# Side-chain changes in a minibinder against a *Butyricicoccus* nucleotidyltransferase domain

The target was a polymerase beta nucleotidyltransferase domain-containing protein from *Butyricicoccus*.

Target sequence: MLPTELKTEIASLAYRAGAKRVVLFGSRARNEERPRSDIDLAVFGLPQQMEGMFLDGIDELPTLLKFDVVLIDDWTSADLLAEIRRDEVVIYESA

Starting binder sequence: MSRPAAARLRELGKEFYYAFIDWIQEYKILKAAGDRAGIKALGDRYRPRFEAILAKASKIVPPSDSQYSVMALRFARFKRLISQ

Here is the predicted structure of the unmutated complex.
Amino acid sequence: MLPTELKTEIASLAYRAGAKRVVLFGSRARNEERPRSDIDLAVFGLPQQMEGMFLDGIDELPTLLKFDVVLIDDWTSADLLAEIRRDEVVIYESA
Amino acid sequence: MSRPAAARLRELGKEFYYAFIDWIQEYKILKAAGDRAGIKALGDRYRPRFEAILAKASKIVPPSDSQYSVMALRFARFKRLISQ
């Protein structure tokens, strides 16, 4: 899983960027991660003009952990979407 | 896209990301020191690596692919920062 402070920073960034939903998936969502495992994020409904701002913010977060960010769109494969849905943990969802 | 091609694209994305994070960490040190010559030299060292990865990825997916777009956005930031 992720530290609460890191989840809060990701949610704040998602809100400012106008994303509709951000979820954690993969080993960290299942609590099966090794201490240095990647952070797998899937981002839904992120406006195209805000994609750069969002990624810049992710890359500036105060952590040495690597983020593997998937920007979800109409071309995202069904296999990847199924993987994300299997164990997703919601970090941010807009009202 | 085939599963081997998807795996190759994911590997390229990870390679780009690690190089980008290494670059930006070094860039920040040089920027804080006001070392413009060092920033240029660092950029010249990293640019071919990023370009090679993007070229390989472009043979697998179109520019509209979400994984390609993530790399391209980071590369755009790289170009902006080294041009200052």
């Amino acid at each position: 899983m992720l530290p609460t402070e890191l989840k809060t920073e990701i949610a704040s960034l998602a809100y400012r960027a106008g994303a509709k939903r951000v979820v954690l998936f993969g080993s960290r969502a299942r609590n099966e991660e090794r201490p240095r495992s990647d952070i797998d994020l899937a981002v839904f409904g992120l406006p195209q003009q805000m994609e750069g701002m969002f990624l810049d913010g992710i890359d500036e977060l105060p952590t040495l952990l690597k983020f593997d960010v998937v920007l979800i769109d109409d071309w995202t494969s069904a296999d990847l979407l199924a993987e994300i849905r299997r164990d997703e943990v919601v970090i941010y969802e807009s009202a | 896209m085939s599963r081997p091609a998807a795996a190759r694209l994911r590997e390229l994305g990870k390679e780009f990301y690690y190089a980008f994070i290494d670059w930006i960490q070094e860039y920040k040190i040089l920027k804080a020191a006001g070392d413009r010559a060092g920033i240029k030299a660092l950029g010249d060292r990293y640019r071919p690596r990023f370009e090679a990865i993007l070229a390989k990825a472009s043979k697998i997916v179109p520019p509209s692919d979400s994984q390609y777009s993530v790399m391209a956005l980071r590369f755009a930031r790289f170009k902006r920062l080294i041009s200052q």

All structures and binding outcomes described here were predicted computationally, not measured.

## The helix contacts around target D59 and K66

The first candidate, I21K, was predicted to bind worse than the starting design, which served as the incumbent. I21, on binder helix 1, had rested against target D59, and with lysine there the binder could not be placed confidently. A nearby acid was apparently not enough to make a flexible, charged side chain a good substitute for a compact, hydrophobic one.

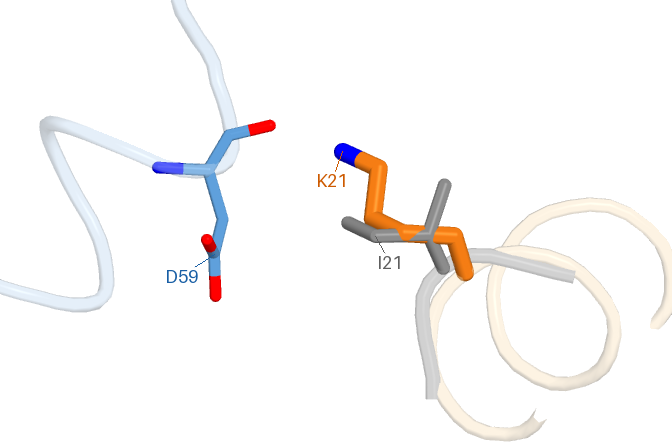
Binder mutation I21K beside target D59, with the old side chain in gray, the new one in orange and the target in blue. These views use one predicted model apiece and draw its polar contacts as dashes; some don't hold up in repeat predictions, and the text doesn't count them.

Y17E came out behind in the prediction. The binder's tyrosine had lain against target K66 and F67 and hydrogen-bonded to the F67 backbone, whereas the glutamate variant had no reliable pose. Glutamate offers neither a broad ring nor a hydroxyl donor, and this target strand probably called for one or both.

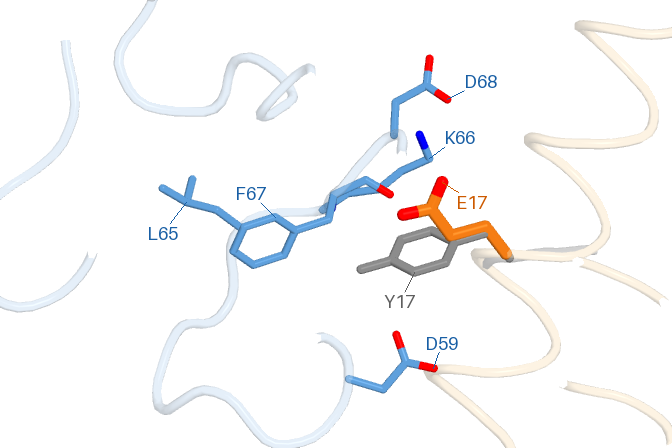
Y17E laid onto the incumbent's pose, near target K66, F67 and D68.

On helix 3, R77E was computed to be unfavorable. Binder R77 had leaned on target D56 and formed salt bridges with D56 and E60. The mutant's placement was uncertain, plausibly because a carboxylate would be repelled by the acids that had attracted the arginine.

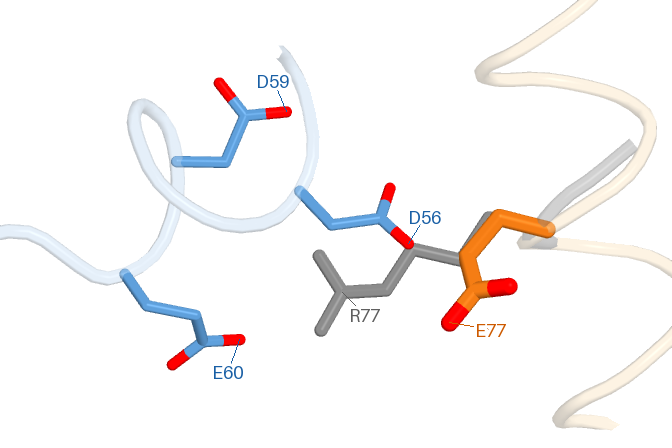
R77E superimposed on the incumbent's pose, with target D56, D59 and E60.

The mutation Y18V was predicted to destabilize the complex. Binder Y18 had sat against target K66, and no dependable arrangement emerged with valine. The lost ring contact may have mattered, but so may valine's β-branching, which is poorly suited to a helix.

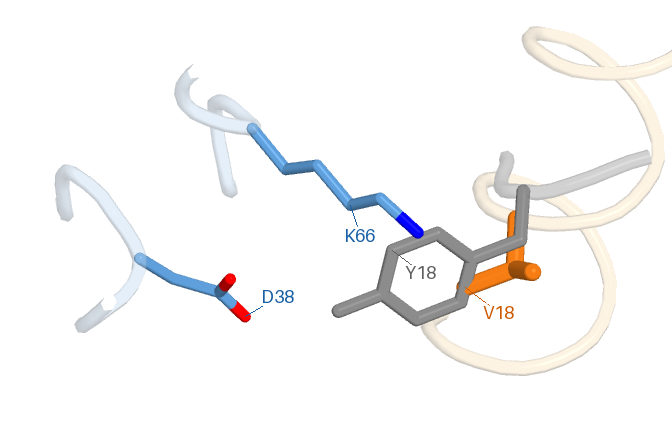
Y18V alongside target D38 and K66.

## The interface rim and the neighboring packing sites

With S66Q, the binder was predicted to bind worse. Its S66 had only grazed target L71 and D73, yet glutamine left the complex poorly defined. So faint a contact does not explain the result, though room for a longer side chain may have been limited.

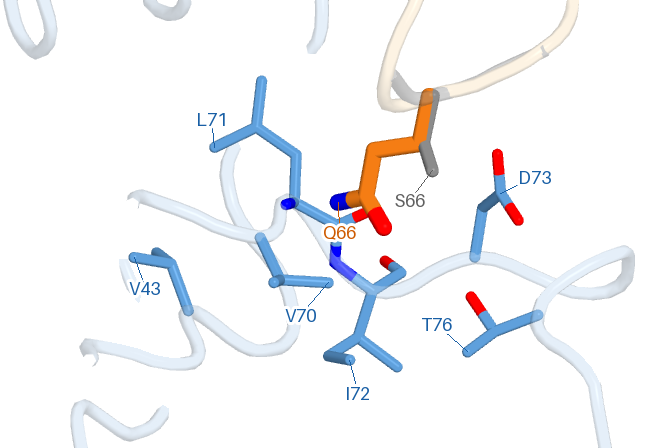
S66Q overlaid on the incumbent's pose, near target L71, I72 and D73.

The double mutation K14I/Y18F fell behind the incumbent in the prediction. It removed the charge with which binder K14 had paired with target D38, along with the hydroxyl of the ring that met target K66. No trustworthy pose resulted, and the cost could not be divided between the mutations.

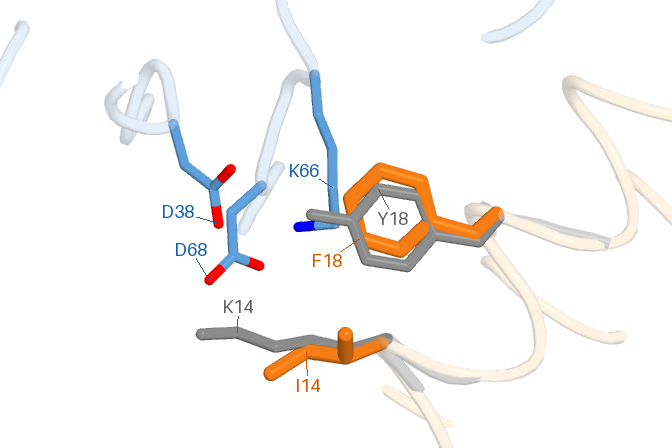
K14I/Y18F laid onto the incumbent's pose, with target D38, K66 and D68.

L73R was computed to be unfavorable. Binder L73 had nestled against target E51 and L55, and although arginine could in principle pair with E51, the variant did not dock convincingly. The nonpolar contact with L55 was probably worth more at this spot than a complementary charge.

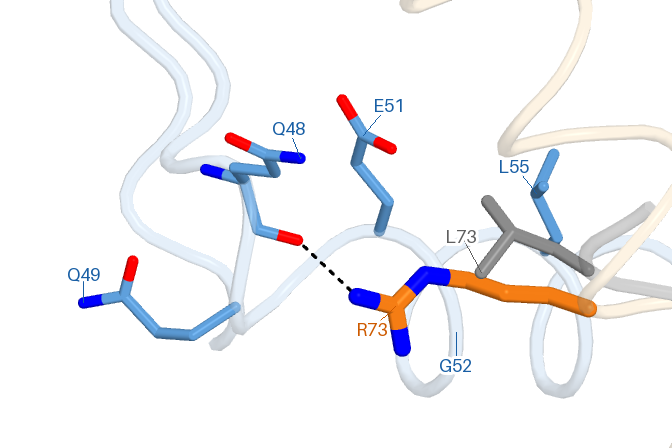
L73R facing target E51, G52 and L55.

Together, R3V/Y17D were predicted to destabilize the complex. Binder R3 had formed a salt bridge with target D79, while Y17 had engaged target K66 and F67; without them, the binder's position was unresolved. The resemblance to Y17E suggested that an acid at position 17 contributed, but R3V was never tested alone.

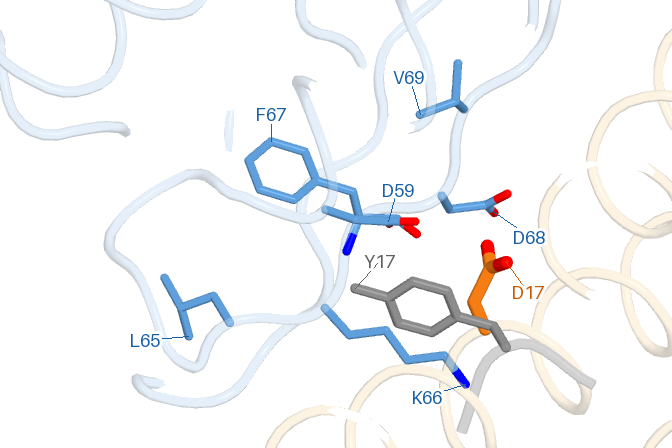
Y17D among target residues including K66, F67 and D68.

Y18S/S69R was predicted to bind far better and became the incumbent, carrying both mutations forward. Binder S69 had lacked a steady partner, but R69 lay along target Q48 and formed salt bridges with E51 and D73. Binder S18 only brushed target K66. Elsewhere, binder I21 lost its contact with target D59, and binder R77 settled against target E60 while giving up its salt bridge to D56. An arginine long enough to reach unused acids was the likeliest source of the gain, although neither mutation was made alone.

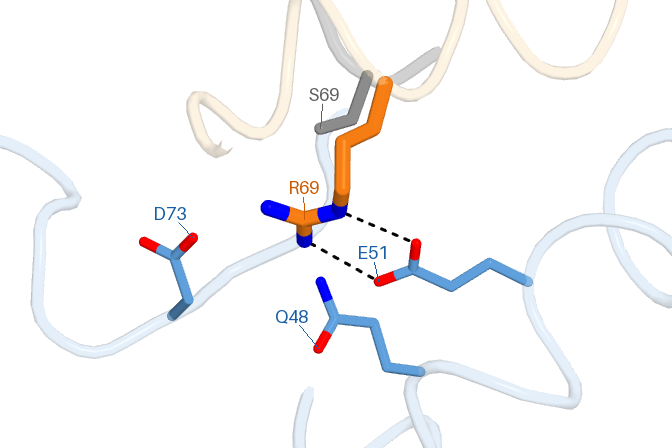
S69R with target Q48, E51 and D73.

## The acidic helix face at target D56 and E60

R80N came out far behind the new incumbent in the prediction. Binder R80 had formed a salt bridge with target D56, and the shorter, neutral asparagine found no lasting contact. Binder R77 shifted back to pair with D56, losing its packing against target E60, while binder I21 and S66 met target D59 and L71, respectively. These adjustments apparently did not compensate for the arginine.

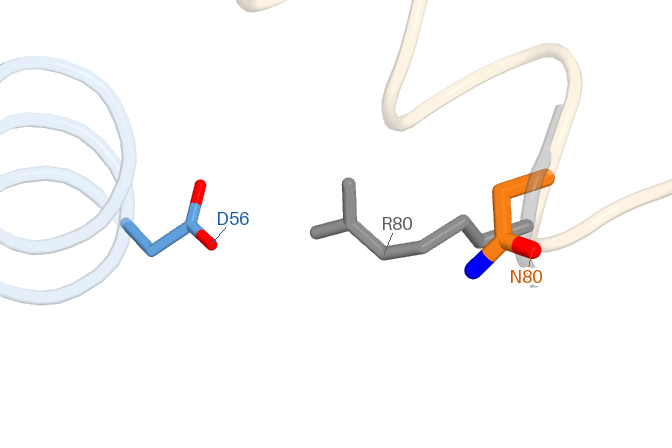
R80N opposite target D56.

K28M was computed to be strongly unfavorable. The salt bridge from binder K28 to target E60 disappeared, and methionine made no consistent contact in its place. Binder S66 gained contact with target L71, and binder R77 paired with target D56. Since methionine has much of lysine's length, the missing charge was the probable cause of the loss.

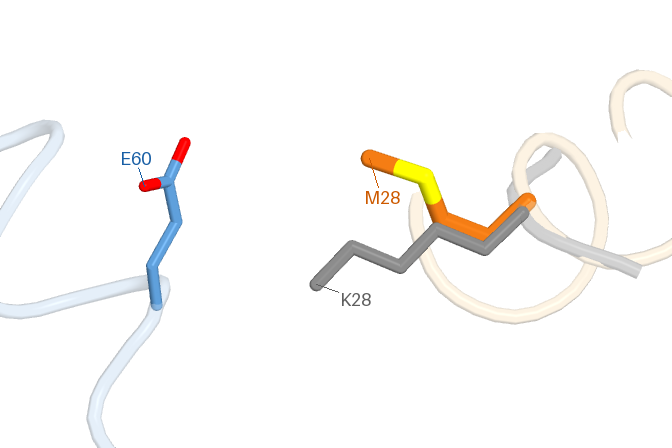
K28M next to target E60.

The candidate S18Q/K28N was predicted to bind far worse. The binder adopted a different pose, in which Q18 lacked serine's light touch on target K66 and N28 hydrogen-bonded to the backbone of target W75, with the bridge to target E60 gone. This fitted a role for K28 in positioning the binder, though S18Q may have contributed.

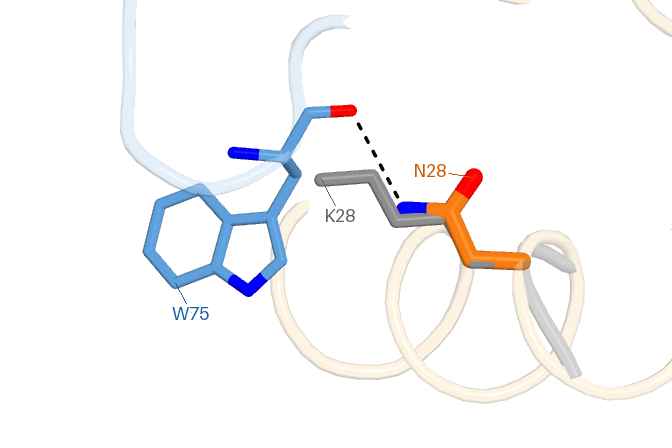
K28N near target W75, with the old binder laid onto the new pose.

I24Y/R80H came out about level in the prediction, and the incumbent stayed. Binder I24 had only skimmed target E60, whereas Y24 pressed against it and formed a hydrogen bond. Binder H80 lost the bridge to target D56, and target E60 lost both its bridge to binder K28 and its packing with binder R77. In return, binder I21 met target D59 and R77 paired with D56. The tyrosine may have offset the loss of R80, but histidine might also have been better tolerated than asparagine.

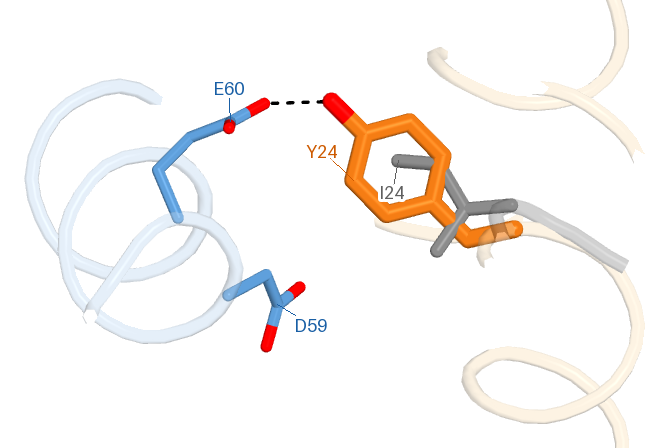
I24Y beside target D59 and E60.

K28R/R80E was predicted to destabilize the complex severely. The pose changed: binder R28 lay against target W75 instead of pairing with E60, and binder E80 had no stable partner. An acid facing target D56 could have driven the move, so this candidate did not establish whether arginine alone could replace K28.

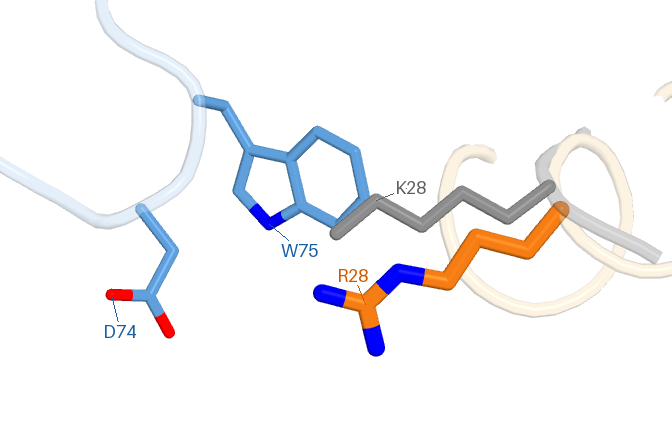
K28R with target D74 and W75, the old binder superimposed on the new pose.

For R77W, the computed effect was strongly unfavorable. Tryptophan spread across target D56, D59 and E60 but could not reproduce arginine's salt bridge to E60, and binder K28 lost its own bridge to that residue. Binder Y17 also moved toward target D38 and D68, abandoning K66 and the F67 backbone. Covering this acidic surface with a large ring seemed a poor exchange for matching its charge.

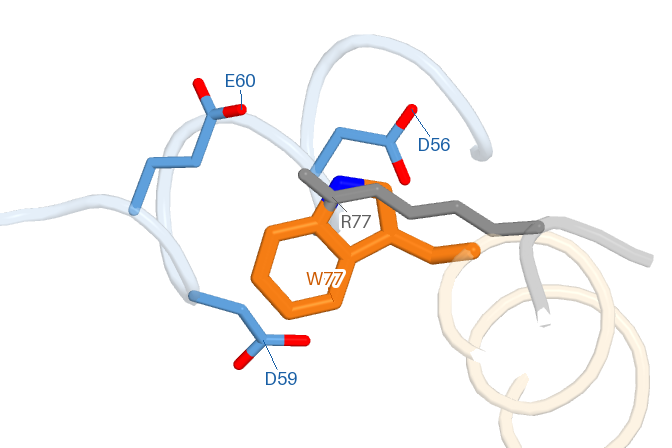
R77W over target D56, D59 and E60.

At the same position, R77Y was predicted to bind worse than the incumbent. Tyrosine kept contact with target D56 and E60, replacing the salt bridge to E60 with a hydrogen bond, and binder K28 again lost its bridge. Binder Y17 gained contacts with target D38 and D68 while retaining its original ones. That retention and the polar hydroxyl may explain why the penalty was smaller than with tryptophan.

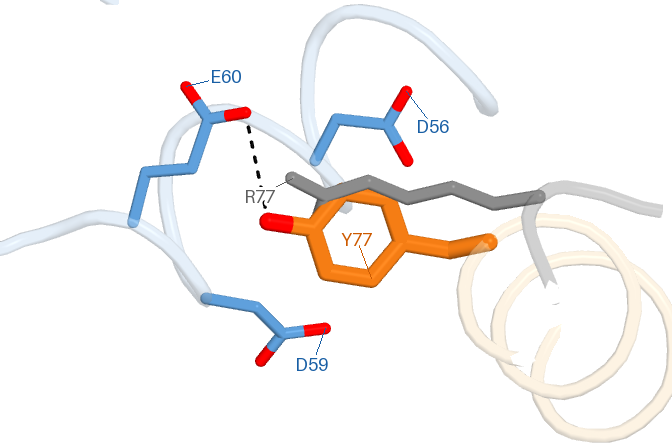
R77Y against target D56, D59 and E60.

## The patch around target E51 and D73

R69D came out far behind in the prediction. Binder R69 had contacted target Q48 and bridged to E51 and D73, but with aspartate no credible complex was obtained. A short acid would both forfeit those bridges and face like charges. This supported the importance of R69, although reversing a charge is a harsher test than removing it.

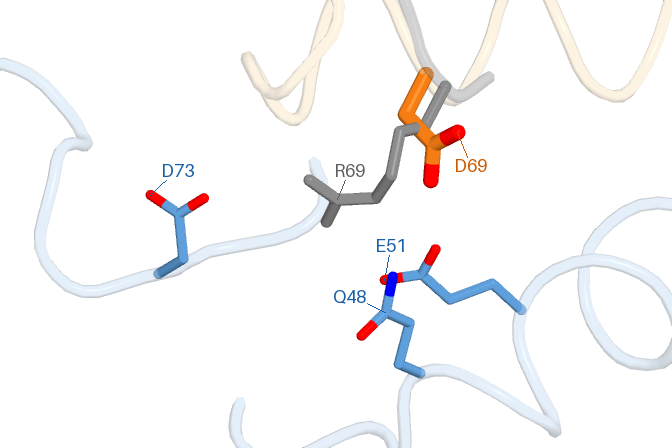
R69D near target Q48, E51 and D73.

## Packing beside target D59 and L55

The conservative mutation I24L was predicted to stabilize the complex and was kept in the incumbent. Isoleucine had made only glancing contact with target E60; leucine lightly touched both D59 and E60, and binder I21 regained its packing against D59. Leucine's different branching or greater preference for helices may have let helix 1 sit more snugly.

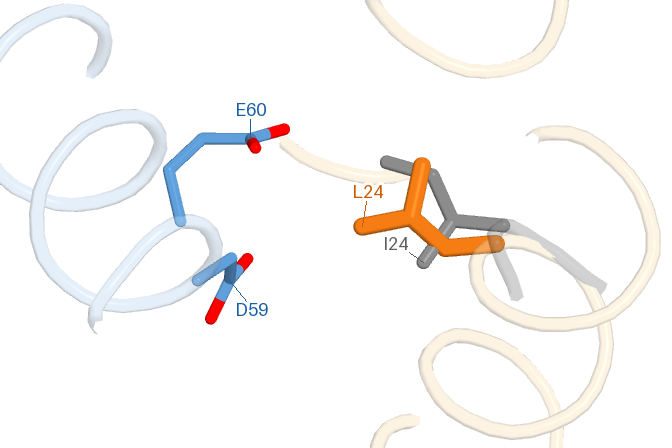
I24L alongside target D59 and E60.

Made on that background, V70M was computed to be favorable and was also retained. Binder V70 had contacted target L55 and L71, and methionine kept both while extending to target V69. Its longer, flexible side chain probably filled more of the hydrophobic patch between the target's helix and strand.

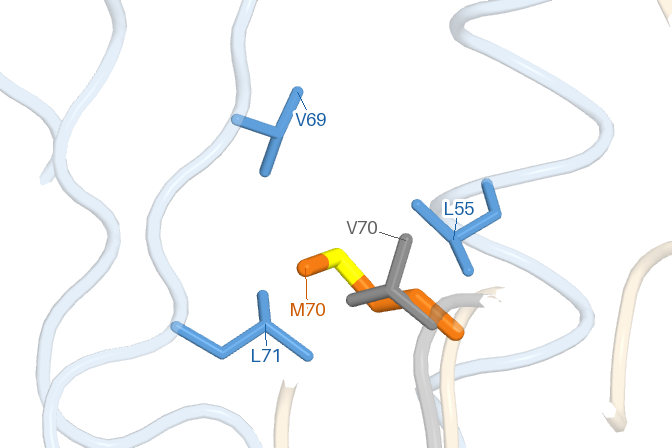
Binder V70M with target L55, V69 and L71.

## The whole interface

The best design overall carried Y18S/I24L/S69R/V70M and was predicted to bind far better than the start, with a confidently modelled interface.

Final binder sequence: MSRPAAARLRELGKEFYSAFIDWLQEYKILKAAGDRAGIKALGDRYRPRFEAILAKASKIVPPSDSQYRMMALRFARFKRLISQ

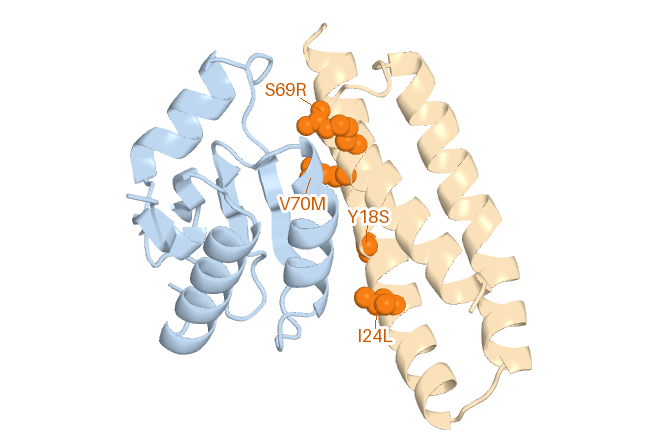
The final complex, with the target in pale blue, the binder in pale orange and the side chains that differ from the start as orange spheres.

The predictions favored long, basic side chains opposite the target's acids. In the final model, binder K28 and R77 paired with target E60, and binder R69 with target E51. Binder R74 and R10 bridged to target D59 and D68, respectively, though neither was varied. Arginine was also preferred to asparagine at binder position 80, even though its bridge to target D56 was not among the final contacts.

For packing, the predictions favored methionine at binder position 70 and leucine at 73 around target L55, with isoleucine at 21 and leucine at 24 near target D59. Along the target strand, binder Y17 supplied a ring and a hydrogen bond to the F67 backbone. Serine sufficed at binder position 18 when accompanied by R69, and in the final model it hydrogen-bonded to target K66.

The changes to avoid, on these predictions, were acids at binder positions 17, 69 and 77, and probably 80; aromatic replacements for R77; valine at 18; glutamine at 66; and uncompensated loss of the charge at 28 or 80. Positive charge was also disfavored in place of binder I21 or L73, where hydrophobic side chains were preferred despite the neighboring target acids.